Scientist: The target is a DUF676 domain-containing protein from Acaryochloris.

Target sequence: MKVLLIHGLGRSPLSVFGLSQYLQQAGYRTELFGYSSQIESYAQIIERLQHRLGELEPERYGIIAHSLGAVLVRSVITPHSSFTPNPVILLGPPNQSPRIAQLAQRLSPLSPFAGECLQNLADPSFYQQLPNLAIPHIIIAGTNGPRGTWSFFGNEVNDGILTLKEMQLEDCSRSIILPVNHIQMLNNPLVQQTILQILADPASKLEAHPI

Starting minibinder: MKYEFEIDPNDEDAMKAVEYVMKVFVYLFYPGDDPMISAEKLAEILTEKELKGIDDAVKELMAQ

This is the structural model for those sequences.
């Protein structure tokens, strides 16, 4: 089975390379979907991802998407699409417009590399137009983020970038909560082992085709 | 010349907030950098304009 790995905002395929190597050592074929959230428009990224999924469809494939990568998957896989990846694993997905995106947008004038992807994450109307993911999927959400009076999140449970509430999506097949940080989760052994269990579990594969 | 933060360096909570916002900024806008490096190292690689913008954002955060 091939597994497509999709990195997050401001990152590159290098951020998922360690996870890719872990899965290859376990016998999976992996592919890294690369894009520039800083240079490419959102529509350009979506068009490229749609094309690549169309090429994968003749065989069984899974998707593992981190952060913004999960939003890209929601944009591509709609009720009108015919894409059937199985399993679909979303790592720290910003399923609601995250409050951290407002901080990031406030800071973006300091960087010449801010792009349309960040604007979309910060825009509630973008999320209002973004349908729920039309296929079965699994969310892995982290809880190892800062809490307290000094924290951007106050006392809300968070992974350092997103609150647990911001990572929820109504129609997910399963939500797995782990004591991990948003950034470090990609190379965290507990996350990697959990992903491998999902990929190997026949029950997870059967759940990907509920009526 | 390094940027001097208006945040009191002896205020541990304020310094934690500064480090957090610096790490978020580097994570989002500096490809290839590890935002888990020390606040001192981050302050060496960021511009004075970036550091001022971070200082302003932390002051607003701490005022809430």
């Amino acid at each position: 089975m091939k597994v497509l790995l999709i990195h997050g905002l401001g990152r590159s395929p290098l951020s998922v390379f360690g996870l890719s190597q872990y899965l290859q050592q376990a016998g999976y074929r992996t592919e890294l979907f690369g894009y520039s959230s800083q240079i490419e428009s959102y529509a350009q990224i979506i068009e490229r991802l749609q094309h690549r999924l169309g090429e994968l469809e003749p065989e069984r494939y899974g998707i593992i998407a981190h952060s913004l990568g999960a939003v890209l998957v929601r944009s591509v896989i709609t009720p009108h699409s015919s894409f059937t990846p199985n399993p679909v694993i979303l790592l720290g997905p910003p399923n609601q417009s995250p409050r951290i995106a407002q901080l990031a947008q406030r800071l973006s004038p300091l960087s010449p590399f801010a792009g349309e992807c960040l604007q979309n994450l910060a825009d509630p109307s973008f999320y209002q137009q973004l349908p729920n993911l039309a296929i079965p999927h699994i969310i892995i959400a982290g809880t190892n983020g800062p809490r307290g009076t000094w924290s951007f999140f106050g006392n809300e449970v968070n992974d350092g970038i997103l609150t647990l509430k911001e990572m929820q999506l109504e129609d997910c097949s399963r939500s797995i909560i782990l004591p991990v940080n948003h950034i470090q989760m990609l190379n965290n052994p507990l996350v990697q082992q959990t992903i491998l269990q999902i990929l190997a579990d026949p029950a997870s594969k059967l759940e990907a085709h509920p009526i | 010349m390094k940027y001097e933060f208006e945040i009191d360096p002896n205020d541990e909570d304020a310094m934690k907030a500064v480090e957090y916002v610096m790490k978020v900024f580097v994570y989002l806008f500096y490809p290839g950098d590890d935002p888990m490096i020390s606040a001192e190292k981050l302050a060496e690689i960021l511009t004075e304009k970036e550091l001022k913008g971070i200082d302003d954002a932390v002051k607003e955060l701490m005022a809430q």

Colleague: Every structure and every effect on binding here is a computational prediction, not a measurement.

Scientist: What does M to Q at position 62 of the binder do?

Colleague: Predicted binding is about the same, so the starting design remains the parent. M62, in helix 3, rests against target W150, while Q62 finds no lasting partner. That contact appears dispensable.

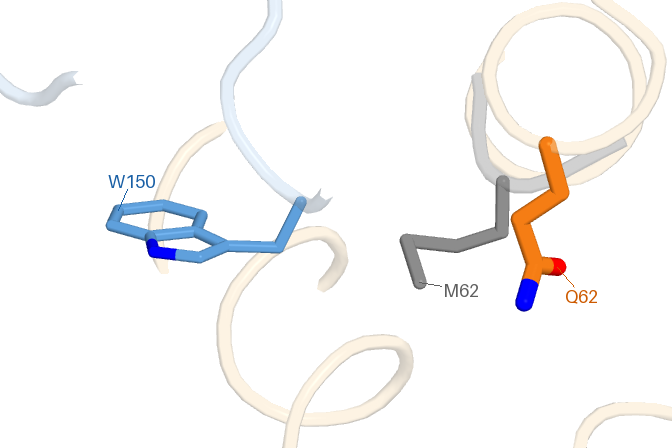
M to Q at position 62 beside target W150, with the old side chain gray, the new one orange and target residues blue. Each close-up shows one of several predicted models, with close polar atoms joined by dashes; the description keeps to bonds found in a majority of the models.

Scientist: And I to M at position 54?

Colleague: It is predicted to impair binding. I54, in helix 3, only grazes target L107, and the variant cannot be placed reliably, so the contacts leave the loss unexplained.

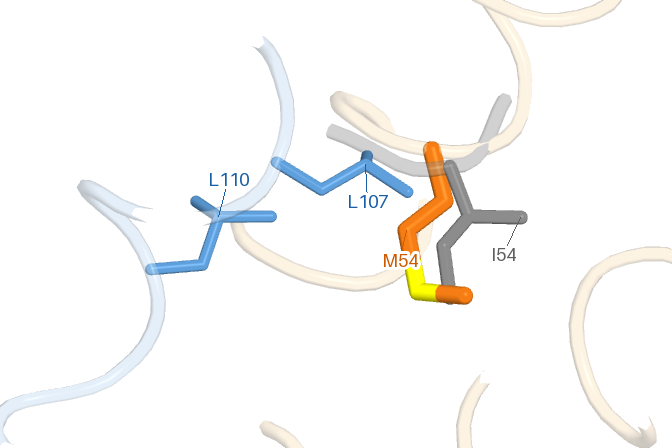
I to M at position 54, overlaid on the parent's pose, with target L107 and L110.

Scientist: What about V to N at position 24?

Colleague: Predicted affinity is far lower. V24, in helix 1, sits against target I100, and the variant has no dependable placement. A polar amide probably suits this hydrophobic spot poorly.

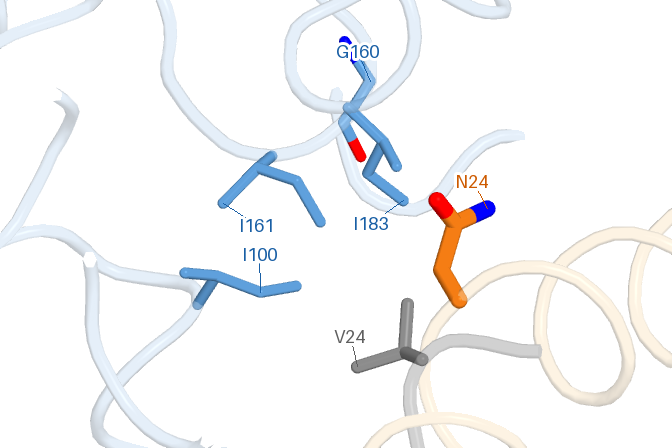
V to N at position 24, overlaid on the parent's pose, with target I100, G160, I161 and I183.

Scientist: How does P to S at position 31 fare?

Colleague: It comes out behind in the prediction. This loop residue brushes target G10 as P, and also R11 and Q38 as S, while binder M62 loses target W150. Removing the rigid ring may loosen the loop.

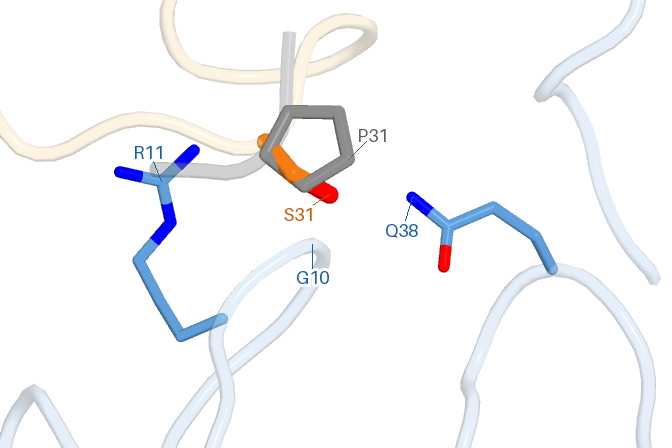
P to S at position 31, with target G10, R11 and Q38.

Scientist: Suppose a trial combines A to F at position 17, E to L at 50 and D to Q at 56?

Colleague: The predicted loss is large. The original residues lightly touch target W150, L110 and R106, respectively. The variant's placement is uncertain, and no single mutation can be blamed.

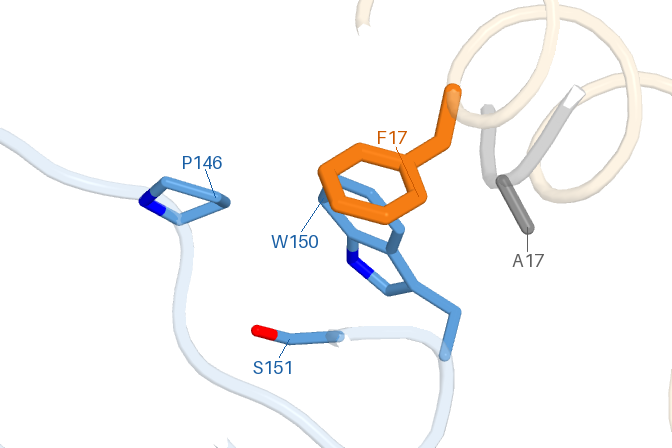
A to F at position 17, overlaid on the parent's pose, with target P146, W150 and S151.

Scientist: And Y to I at position 20, Y to E at 27 and F to Y at 29?

Colleague: The predicted effect is strongly negative, with no reliable bound arrangement. In the parent's helix 1, Y20 meets target I100, P146 and G160, Y27 meets target R11, I161 and I183, and F29 nestles among target residues including A104 and L118. Altering three aromatics together plausibly disrupts much of that packing.

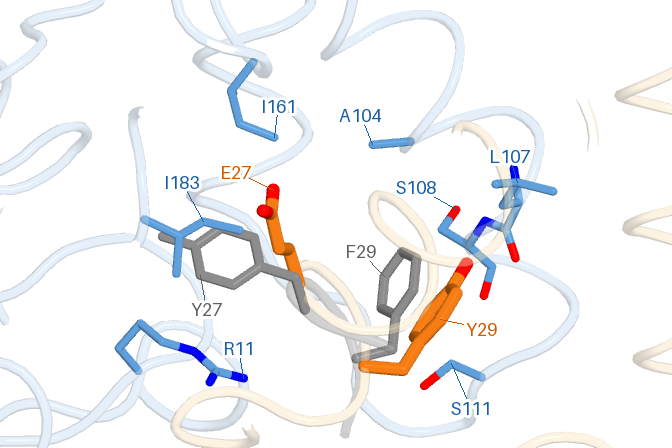
F to Y at position 29 and Y to E at 27, overlaid on the parent's pose, with target residues including R11, A104 and I161.

Scientist: What happens with G to P at position 53?

Colleague: Predicted affinity is lower. G53 lies just within reach of target L107 and L110, and where the variant sits is unclear. P lacks a backbone amide hydrogen and may distort helix 3.

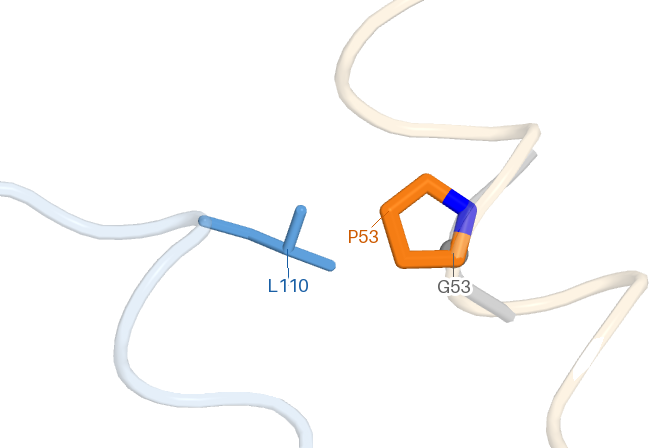
G to P at position 53, overlaid on the parent's pose, with target L110.

Scientist: How about Y to Q at position 27, F to Y at 29 and G to P at 32?

Colleague: That falls far behind in the prediction, without a trustworthy pose. Binder Y27 and F29 pack extensively in the parent, while loop residue G32 skims target R11. A lost ring, a buried hydroxyl or a constrained loop could each contribute.

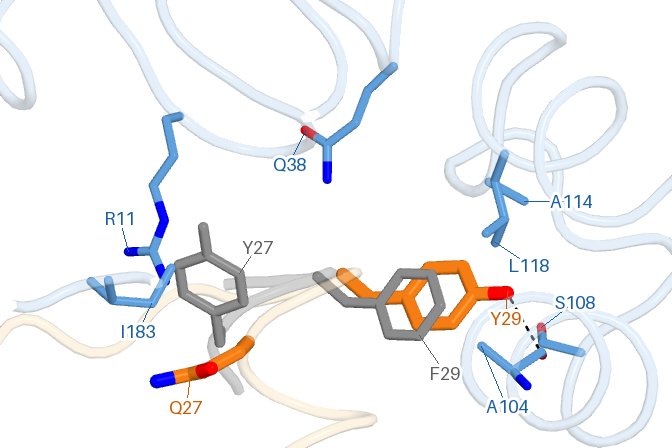
F to Y at position 29 and Y to Q at 27, with target residues including R11, A104 and I183.

Scientist: And Y to I at position 20, V to M at 26 and K to W at 49?

Colleague: Together they are predicted to impair binding severely. In the parent, Y20 packs against target I100 and P146 and hydrogen-bonds to the G160 backbone, V26 grazes target R11, and K49 leans on target L110. The new contacts are uncertain. I20 cannot make that hydrogen bond, but its effect is not isolated.

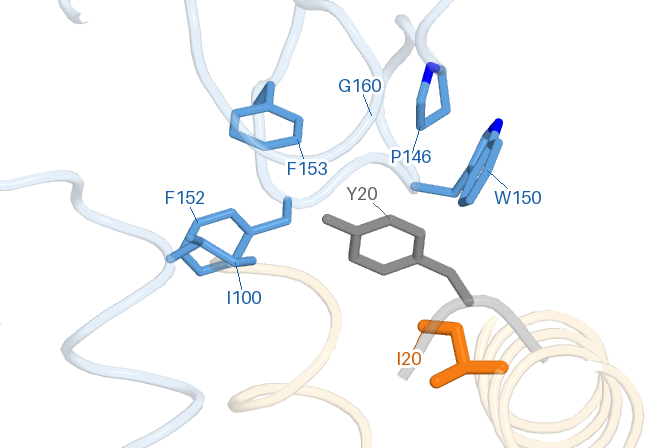
Y to I at position 20, overlaid on the parent's pose, with target residues including I100, P146 and G160.

Scientist: What does K to F at position 16 do?

Colleague: The predicted effect is negative. K16, in helix 1, lies against target W150. A rigid ring may fit there less well than a flexible chain, though the variant's pose is too uncertain to tell.

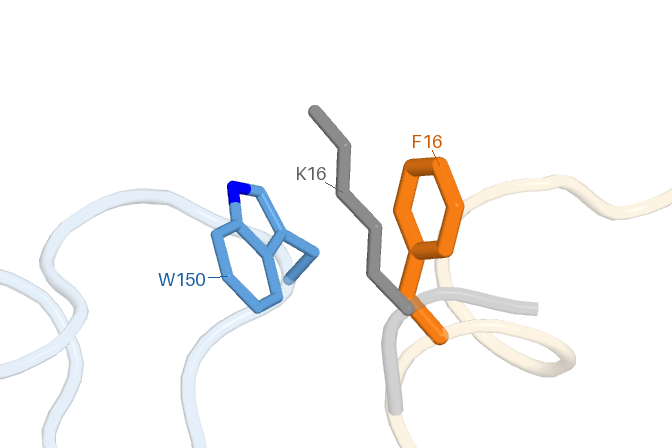
K to F at position 16, with target W150.

Scientist: What about L to N at position 28, M to E at 36 and D to G at 56?

Colleague: Predicted affinity drops sharply, and no clear pose emerges. In the parent, L28 contacts target A104, while M36 and D56 brush target Q184 and R106. Lost hydrophobicity or a less stable helix 3 might be responsible.

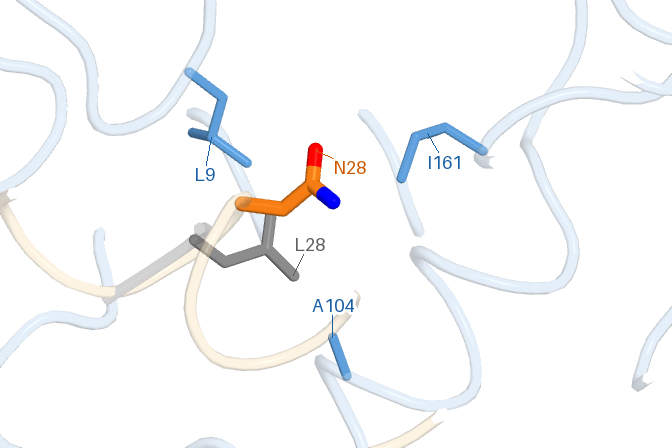
L to N at position 28, with target L9, A104 and I161.

Scientist: And F to L at position 29?

Colleague: Predicted binding is essentially unchanged, and the parent stays. L29 keeps target A104, L107, S108, S111 and L118, loses A114 and adds a backbone hydrogen bond to S111. This pocket apparently accepts a hydrophobic side chain without a ring.

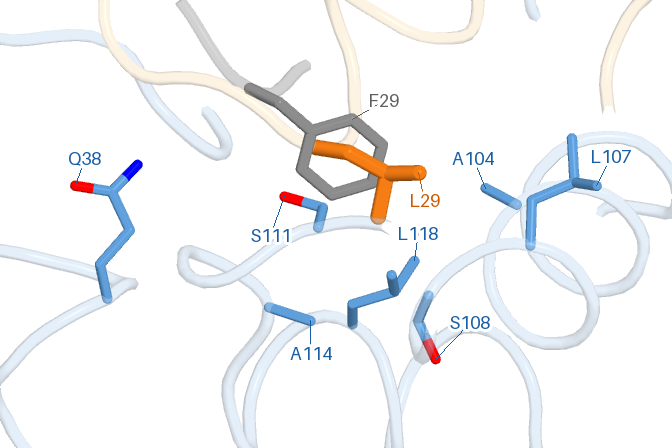
F to L at position 29, with target residues including A104, S111, A114 and L118.

Scientist: How does Y to D at position 27 fare?

Colleague: It brings a predicted loss. D27 retains the backbone hydrogen bond to target R11 but gives up the ring's packing against R11, I161 and I183. Binder Y30 also loses its bond to R11. A negative charge near R11 seems a poor substitute for that packing.

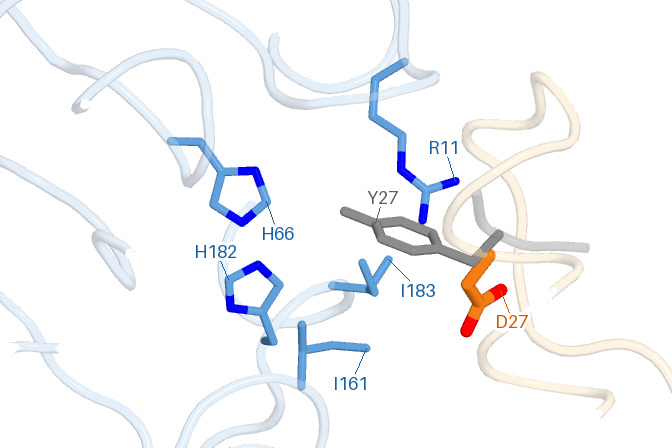
Y to D at position 27, with target R11, H66, I161, H182 and I183.

Scientist: What about V to L at position 21?

Colleague: It is predicted to improve binding, and this variant becomes the parent. V21, in helix 1, scarcely reaches target L103 and L107, whereas the longer L21 packs against L103, probably filling spare room. Other contacts shift too: binder V24 gains target I161, while binder L28 and F29 lose some packing.

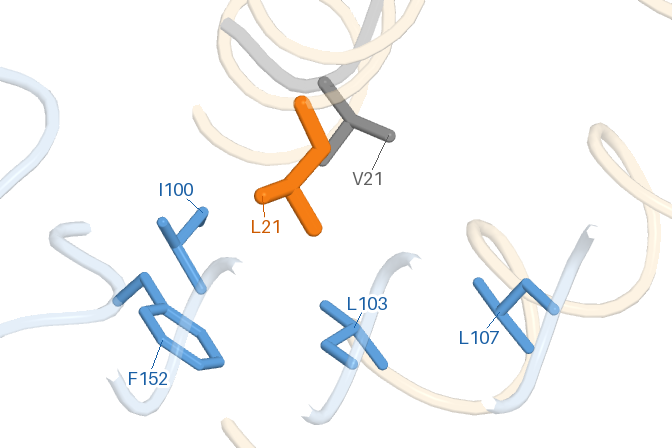
V to L at position 21, with target I100, L103, L107 and F152.

Scientist: And A to M at position 17, L to I at 28 and D to V at 33?

Colleague: The combination comes out ahead in the prediction, and all three are carried forward. Each position previously made only glancing contact. Now M17 meets target S151, I28 rests on target L9, and V33, in the loop, forms a backbone hydrogen bond to target R11. A closer fit may explain the gain, but the credit cannot be divided.

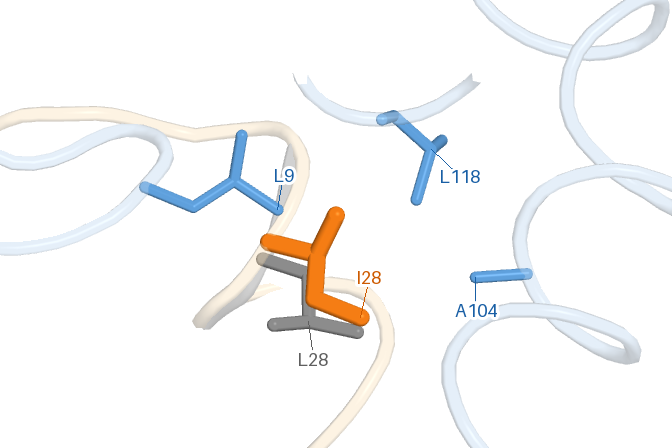
L to I at position 28, with target L9, A104 and L118.

Scientist: What happens with K to M at position 23?

Colleague: Predicted affinity is higher, making this the parent. K23, in helix 1, has no steady partner, while M23 settles against target I183. An uncharged chain likely suits that nonpolar surface better. Binder F25 and K49 also pick up target L110.

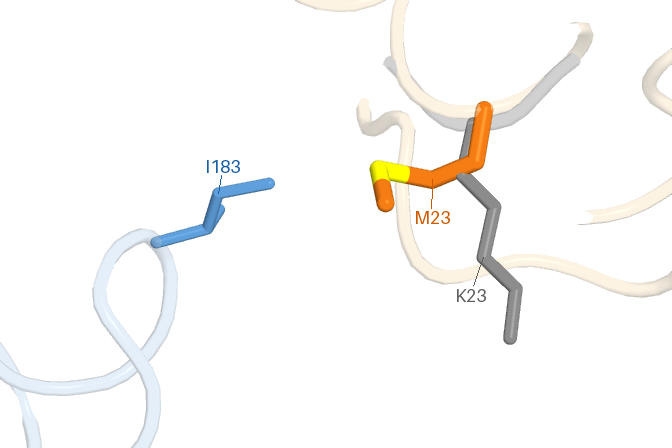
K to M at position 23, with target I183.

Scientist: How about M to I at position 17, M to V at 36 and E to F at 50?

Colleague: That gives a large predicted loss. In this parent, M17 lies on target F152, M36 on target I183 and Q184, and E50 on target L110. The variant has no convincing placement. Shorter, branched chains may lack the reach of M, or F50 may crowd its neighbors.

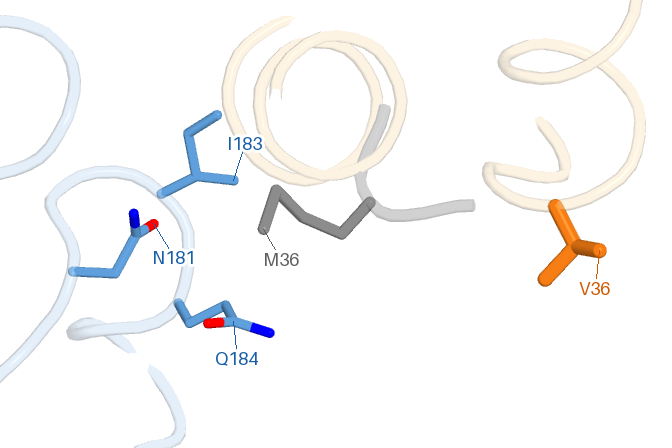
M to V at position 36, overlaid on the parent's pose, with target N181, I183 and Q184.

Scientist: And F to Y at position 25?

Colleague: The prediction is about level, so F25 stays. Both rings reach from helix 1 to target L107 and L110. Y25 trades packing against target S111 for a hydrogen bond to its backbone, apparently an even exchange.

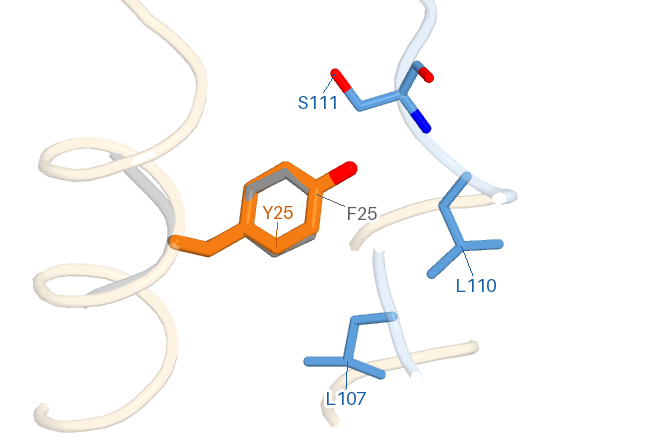
F to Y at position 25, with target L107, L110 and S111.

Scientist: Which design is best overall?

Colleague: The one carrying M17, L21, M23, I28 and V33. Its modelled interface is confident, and it comes out far ahead of the start in the prediction.

Its sequence: MKYEFEIDPNDEDAMKMVEYLMMVFVYIFYPGVDPMISAEKLAEILTEKELKGIDDAVKELMAQ

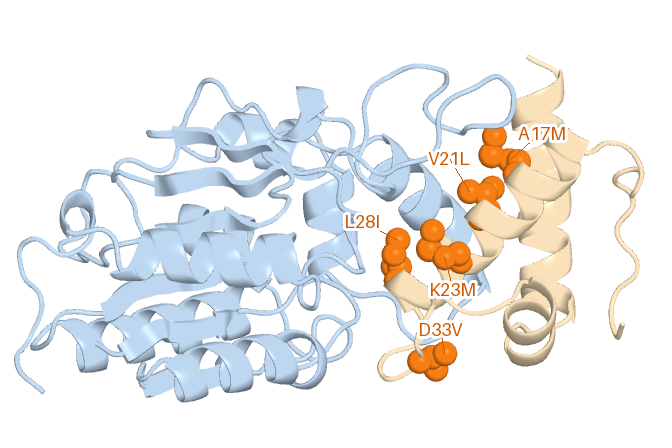
The final complex, with the target pale blue, the binder pale orange and side chains that differ from the start as orange spheres.

Scientist: What does this target want from a binder?

Colleague: The predictions favor a broad hydrophobic face on helix 1: L21 against target L103, M23 against target I183, V24 against target I100 and, on joint evidence only, M17 and I28 against target F152 and L9. Binder Y20 and Y27 supply rings for packing, with Y20 also bonding to the target's G160 backbone. Position 25 accepts F or Y, and position 29 F or L.

Around that face, the backbones of binder residues 26, 27, 30 and 33 hold target R11. Binder K16 covers target W150, M36 covers target I183 and Q184, and E60 forms a salt bridge with target R106.

The predictions argue against polar replacements such as N24 or D27, and against F16, S31, P53 or M54. They favor nonpolar side chains that fit the nearby target surface while preserving the helices and the loop around target R11.